Client: The target is an HTH arsR-type domain-containing protein from Gemmatimonadota, possibly just one domain of it: MPNTHLVRAIEPAALARAADIIKLLGHAERLKIVEVLENNAATVTEIQDALDLPQAIVSQHLAKMRGCDIVAARRDGNHVYYRIVEPKVHHILNCIRHCDT

The starting minibinder is: GKLSKKEVKEIKKELEEILEDLYKYYEKVEKSGDKHKKKFVEFDIFLAQALLVVADNFEDDDDDISFVIKQLLRFLRSYRKKIKKQ

The predicted pose of the binder on its target:
Amino acid sequence: MPNTHLVRAIEPAALARAADIIKLLGHAERLKIVEVLENNAATVTEIQDALDLPQAIVSQHLAKMRGCDIVAARRDGNHVYYRIVEPKVHHILNCIRHCDT
Amino acid sequence: GKLSKKEVKEIKKELEEILEDLYKYYEKVEKSGDKHKKKFVEFDIFLAQALLVVADNFEDDDDDISFVIKQLLRFLRSYRKKIKKQ
Repeated sequence: MPNTHLVRAIEPAALARAADIIKLLGHAERLKIVEVLENNAATVTEIQDALDLPQAIVSQHLAKMRGCDIVAARRDGNHVYYRIVEPKVHHILNCIRHCDT
Repeated sequence: GKLSKKEVKEIKKELEEILEDLYKYYEKVEKSGDKHKKKFVEFDIFLAQALLVVADNFEDDDDDISFVIKQLLRFLRSYRKKIKKQ
């Protein structure tokens, strides 16, 4: 018999948000971009170089992630840096990356 | 490989079984007073519940989420085994 318990009281919006994050990370190139950004903000060029991906592809993925509030852009001089702003991404990434530990 | 609708249905059933085991373990951890284990189990329950939401809305998406579903399921399976050893 399944137990009703405290975790079922999680805000429906928080659960839906986590599901949206999982769906967004369900693309290999977006997952790799998130890995690049995990420890440091990066420009489109830096992401391109790290992943060997075309600018248009990186920009398209960043736009999707920005539209879902996964990343944010910050201008610093002549450069625009992207960084992860959703803490759940770090936790989910750890689960995806280290599922055998 | 892309998951079929049949495979997703089987995954949903497995997630429900994993959740049942996680709920039982959570009760044990809660009684123990181990705050670290409590937070970890709460995250795993949350993750399994979120993955159920993804599976419930699974259709042929423009973006292939099958890889992430498989990886998260592998994590939850591994965790299920670990809680029997702790």

Where do they meet?

Consultant: The binder's second helix lies against a largely nonpolar target surface that includes Ile10, Leu15, Ala18 and Ala19. Its third helix runs from target Ile22 and the Gly26 loop to Cys95, Ile96 and Cys99, while its first helix reaches the target's N-terminal stretch. All structures and binding effects here are computed, and none is measured. Each variant is compared with the parent, the best design up to that point.

Client: What does F75W do to the starting binder?

Consultant: Predicted affinity is essentially unchanged. Phe75, in the binder's third helix, rests against target Cys95 and Cys99, and the larger tryptophan finds the same partners. The starting design remains the parent.

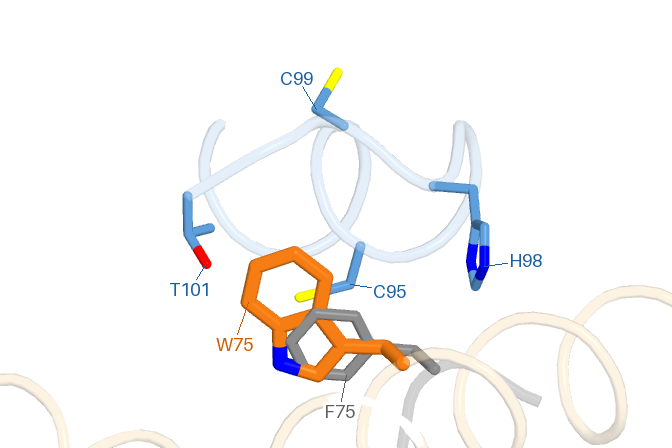
F75W near target Cys95, His98 and Cys99, with the old side chain gray, the new one orange and target residues blue. Throughout, dashed lines are the polar contacts of just the one model drawn; the text counts only contacts that most of the models share.

Client: What about F46L, in the second helix?

Consultant: Predicted affinity increases. Binder Phe46 touches target Ile10, Ala14, Leu15, Ala18 and Lys88, and leucine keeps Ile10, Leu15 and Ala18. Binder Ala50 gains target Ala19, while binder Phe43 and Gln49 lose target Cys95 and Leu15, respectively. With more lost than gained, contacts alone do not explain the result; perhaps the smaller side chain lets the helix settle more comfortably. F46L is carried forward.

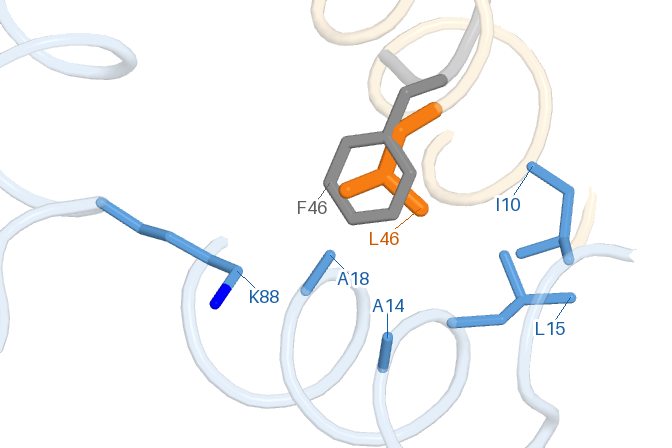
F46L with target Ile10, Ala14, Leu15, Ala18 and Lys88.

Client: And I65L, in the third helix?

Consultant: It brings a large increase in predicted affinity. In the parent, binder Ile65 makes a backbone-to-backbone hydrogen bond with target Gly26. Leucine preserves that bond and also packs against target Ile22 and Gly26. The two side chains are the same size, but leucine branches farther from the backbone, which probably puts its methyl groups within better reach of this surface. I65L joins the parent.

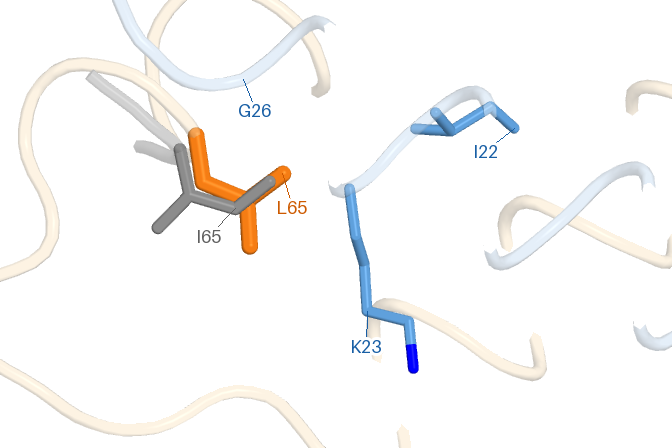
I65L beside target Ile22, Lys23 and Gly26.

Client: How does V54Y fare?

Consultant: Predicted affinity decreases sharply. Val54, in the binder's second helix, nestles against target Ala19, Ile22 and Lys23, whereas tyrosine retains only Lys23. Binder Leu47 loses target Cys95, and binder Val53 loses target Ala19. Binder Phe43 does gain target Lys88, and binder Asp44 forms a hydrogen bond to target His91, but these do not compensate. The ring is probably too bulky and shifts the helix, so Val54 stays.

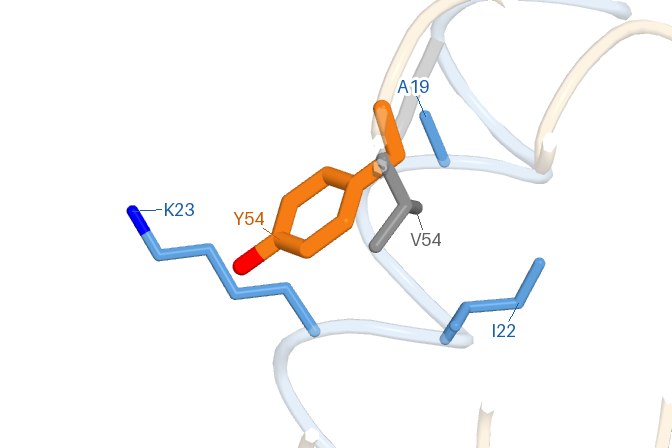
V54Y with target Ala19, Ile22 and Lys23.

Client: What happens with Y23E and E27Y together?

Consultant: Predicted affinity holds about level. Both positions are in the binder's first helix. Tyr23 only grazes target Asn3 and Leu6, and glutamate brushes target Thr4 and Val7 instead. Binder Glu27 has no lasting contact, and tyrosine there just skims target His5. Trading such faint contacts seems to matter little, and neither substitution is kept.

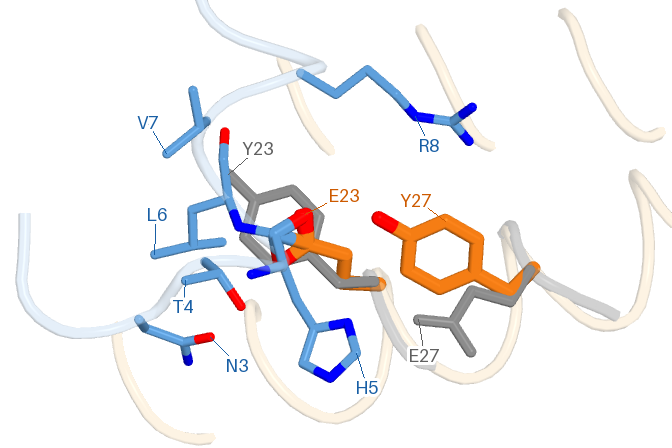
Y23E and E27Y alongside the target stretch from Asn3 to Arg8.

Client: And E27L with A50G?

Consultant: That pair causes a large decrease in predicted affinity. Binder position 27 stays clear of the target with either side chain. Ala50, in the binder's second helix, sits against target Ala18 and Ala19, while glycine only lightly touches those two, Leu15 and Ile22. A hydrogen bond appears between binder Asp44 and target His91. Glycine removes a packing methyl group and tends to destabilize helices, so A50G is the likelier cause, though it is not isolated. The parent stands.

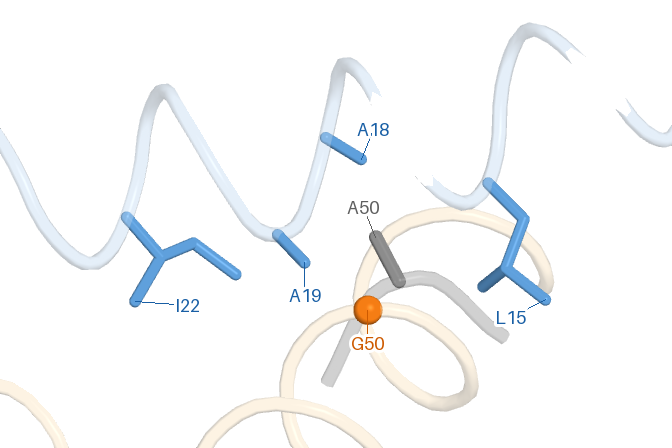
A50G facing target Leu15, Ala18, Ala19 and Ile22.

Client: What of Y23S with A50L?

Consultant: Predicted affinity decreases steeply, and the binder cannot be placed reliably on the target, so there are no new contacts to read. In the parent, binder Tyr23 is peripheral, while binder Ala50 lies directly against target Ala18 and Ala19. Alanine facing alanines suggests closely spaced helices with little room for leucine, but a contribution from Y23S cannot be excluded. Both are dropped.

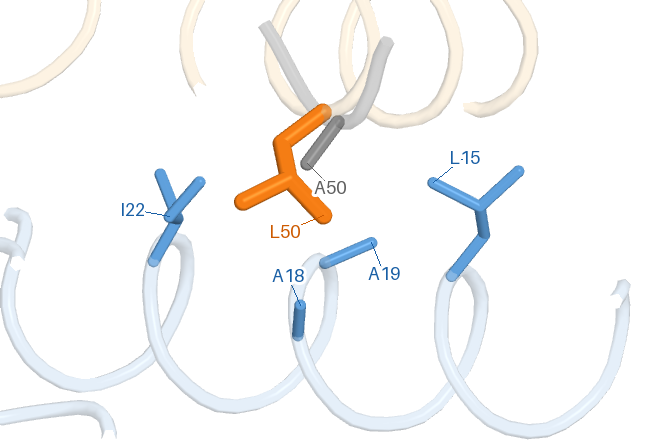
A50L with target Leu15, Ala18, Ala19 and Ile22.

Client: What does D64T do alongside F75W?

Consultant: Together they increase predicted affinity. Asp64, in the binder's third helix, packs against target His27 and Ala28 and hydrogen-bonds to the Ala28 backbone. Threonine does the same and adds target Gly26. In this parent, binder Phe75 touches target Cys95 and His98, and tryptophan extends that to Cys99. Elsewhere, binder Leu46 gains target Lys88 and binder Leu72 gains target Ile92, while binder Val68 loses target Gly26.

Client: Which substitution is responsible?

Consultant: That is unresolved. F75W alone is neutral in the starting design, but its surroundings have since changed. Broader packing at either end of the helix could contribute, and both substitutions are carried forward.

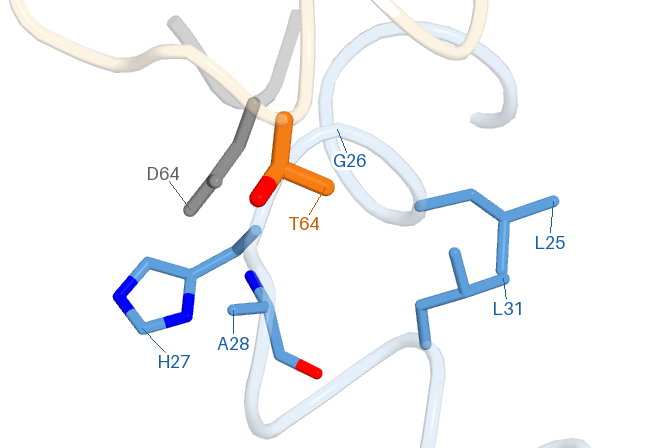
D64T with target Leu25, Gly26, His27, Ala28 and Leu31.

Client: How about F43M?

Consultant: Predicted affinity decreases. Phe43, in the binder's second helix, leans on target His91, and so does methionine, so the contacts do not account for the difference. A flat, rigid ring may simply pair better with histidine than a flexible chain does. Phe43 is retained.

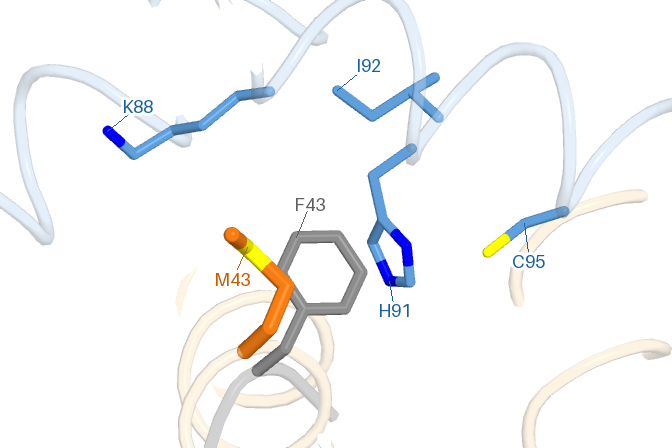
F43M near target Lys88, His91, Ile92 and Cys95.

Client: What does E27D change?

Consultant: There is no appreciable shift in predicted affinity. Binder Glu27 grazes target His5 in this parent. Aspartate keeps the charge but is shorter and makes no consistent contact, which suggests that the touch is worth little. The parent stays as it is.

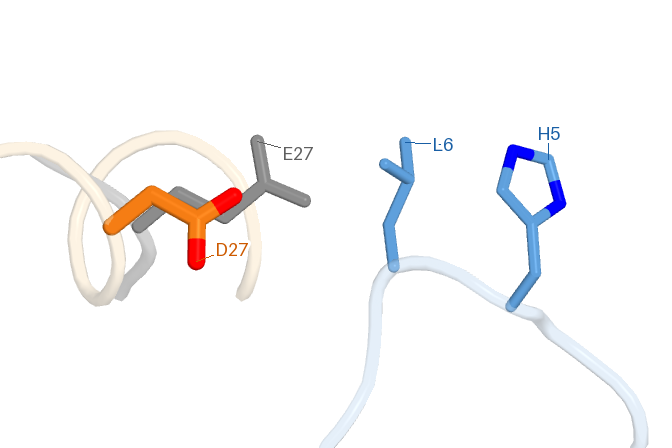
E27D near target His5 and Leu6.

Client: And D62N combined with T64D?

Consultant: Predicted affinity stays about the same. Asp62, in the binder loop before the third helix, skims target Gly26, His27 and Ala28, and asparagine skims only Gly26. Restoring aspartate at binder position 64 gives up packing on target Gly26 but preserves His27, Ala28 and the hydrogen bond to the Ala28 backbone. Either side chain can evidently supply that bond, although D62N could mask a difference between them. Neither substitution is adopted.

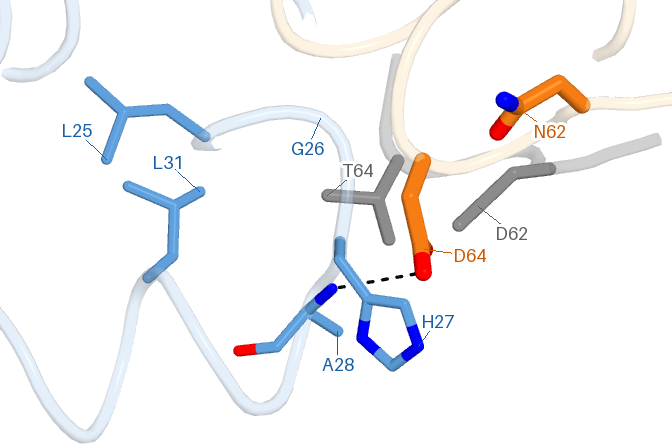
T64D and D62N beside target Leu25, Gly26, His27, Ala28 and Leu31.

Client: What about E27S?

Consultant: Predicted affinity is again much the same. Serine removes both the charge of binder Glu27 and its glancing contact with target His5. Together with E27D, this implies that the interface depends little on either length or charge here. Glu27 remains.

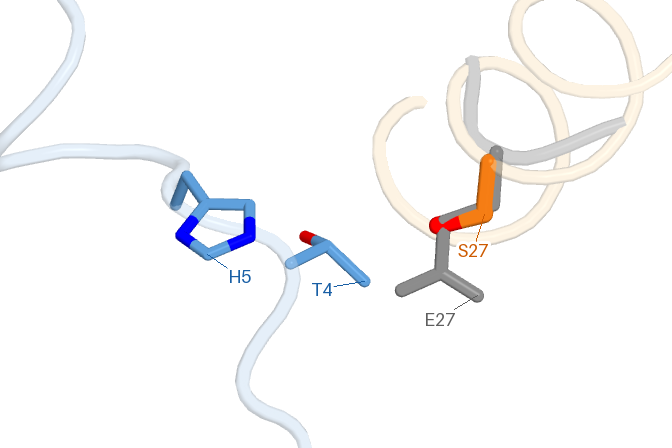
E27S near target Thr4 and His5.

Client: How does I45V compare?

Consultant: It leaves predicted affinity effectively unchanged. Ile45, in the binder's second helix, packs against target Ile10. Valine is a carbon smaller but still nonpolar and still reaches Ile10, so the extra carbon appears dispensable. The parent keeps Ile45.

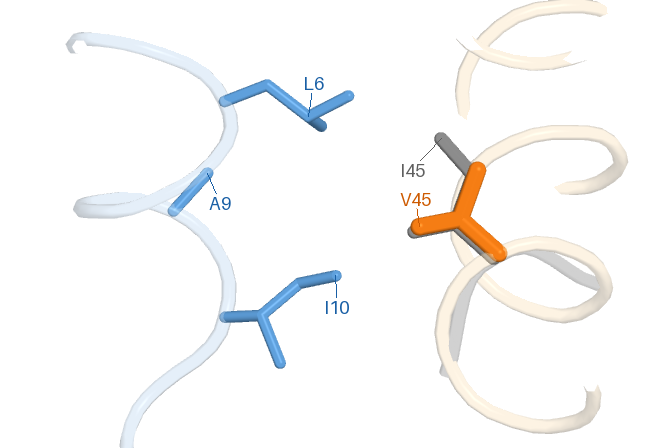
I45V with target Leu6, Ala9 and Ile10.

Client: What is the effect of L46E with R74Y?

Consultant: The result is a decrease in predicted affinity. Binder Leu46 now contacts target Ile10, Ala14, Leu15, Ala18 and Lys88. Glutamate forms a salt bridge with Lys88 but otherwise holds only Ala18. In the binder's third helix, Arg74 and its tyrosine replacement both lie against target Cys99. Binder Tyr23, Phe43 and Gln49 pick up target Val7, Cys95 and Leu15, respectively. A charge in a mostly nonpolar patch plausibly costs more than the salt bridge returns, though R74Y may share the blame. Neither is kept.

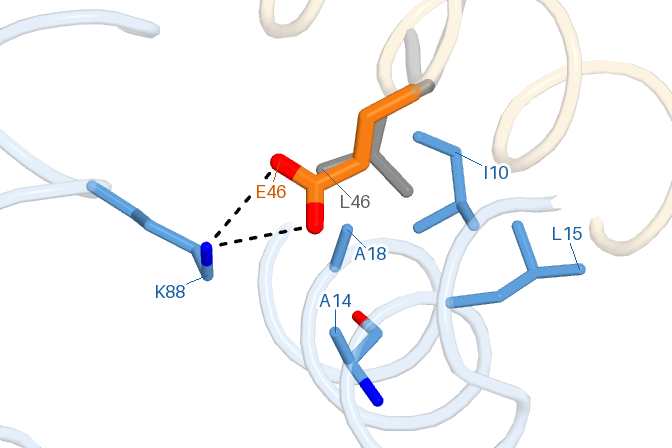
L46E among target Ile10, Ala14, Leu15, Ala18 and Lys88.

Client: And V53M?

Consultant: Predicted affinity hardly moves. Val53, in the binder's second helix, touches target Leu15 and Ala19, as does methionine. The position seems to have room for a longer nonpolar chain without rewarding it, and Val53 stays.

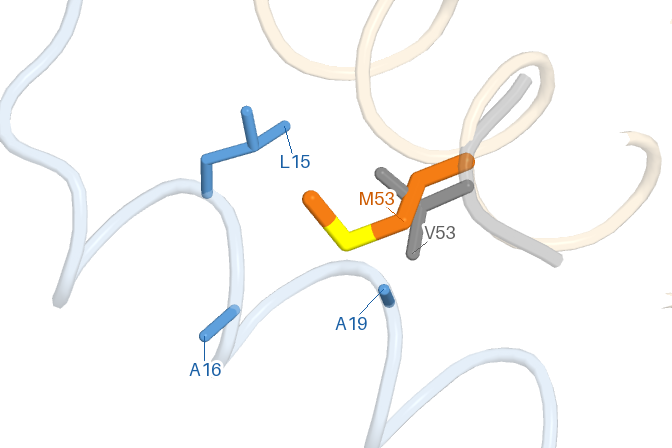
V53M beside target Leu15, Ala16 and Ala19.

Client: What does W75E do?

Consultant: It decreases predicted affinity. Binder Trp75 covers target Cys95, His98 and Cys99, while glutamate reaches only Cys95. Binder Arg74 also loses target Cys99, and binder Leu46 loses target Lys88. This surface probably prefers a broad aromatic face to a smaller, charged group, which also fits phenylalanine and tryptophan faring alike in the starting design. Trp75 is retained.

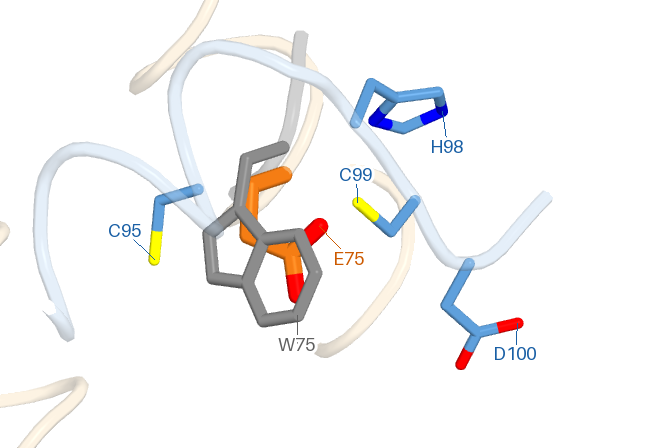
W75E with target Cys95, His98, Cys99 and Asp100.

Client: And F43Y with A50Q?

Consultant: Predicted affinity decreases by a wide margin, and no trustworthy bound arrangement emerges. In the parent, binder Phe43 meets target His91, and binder Ala50 meets target Ala18 and Ala19. Glutamine would push a longer, polar side chain into that close fit. Every variant that replaces Ala50 fares much worse, which points to A50Q, but each carries another substitution, so this remains an inference. The parent is unchanged.

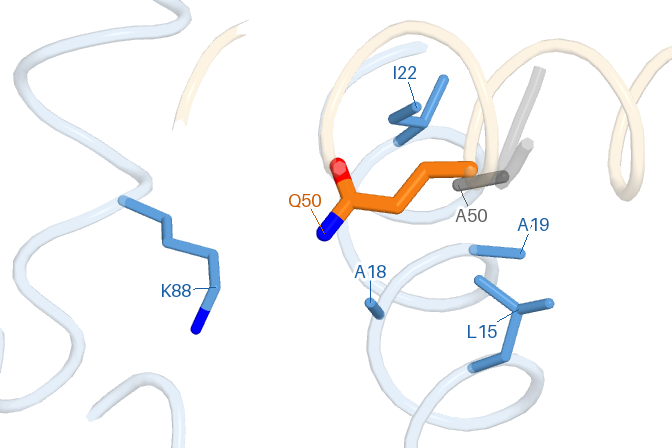
A50Q with target Leu15, Ala18, Ala19, Ile22 and Lys88.

Client: Which design is best overall?

Consultant: The one carrying F46L, I65L, D64T and F75W. It shows a large increase in predicted affinity over the start, and its interface is modelled with confidence. Its sequence is: GKLSKKEVKEIKKELEEILEDLYKYYEKVEKSGDKHKKKFVEFDILLAQALLVVADNFEDDDDTLSFVIKQLLRWLRSYRKKIKKQ

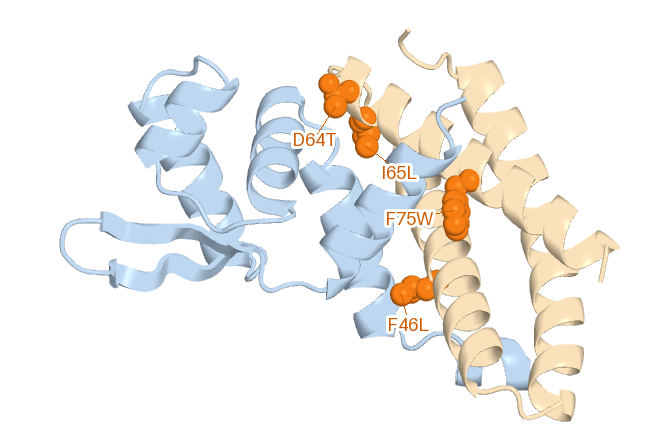
The whole final complex, with the target pale blue, the binder pale orange and the side chains that differ from the start shown as orange spheres.

Client: So what does this target want from a binder?

Consultant: The predictions favor closely fitted, mostly nonpolar side chains on the binder's second and third helices. On the second, they favor phenylalanine at 43 against target His91, leucine at 46 against target Ile10, Leu15 and Ala18, alanine at 50 against target Ala18 and Ala19, and compact valine at 54 against target Ala19, Ile22 and Lys23.

On the third, the clearest preference is leucine at 65 against target Ile22 and Gly26. It is accompanied by threonine or aspartate at 64, hydrogen-bonding to the target Ala28 backbone, and an aromatic ring at 75 over target Cys95, His98 and Cys99. Binder Val68, Gln71 and Leu72 also meet target Ile96, though no variant probes them.

Binder position 27 appears permissive, and 45 and 53 accept the nonpolar alternatives tried. The predictions argue against a bulky ring at 54, methionine at 43 and glutamate at 75. Less directly, they also argue against glutamate at 46, even with a salt bridge, and against making position 50 either smaller or larger.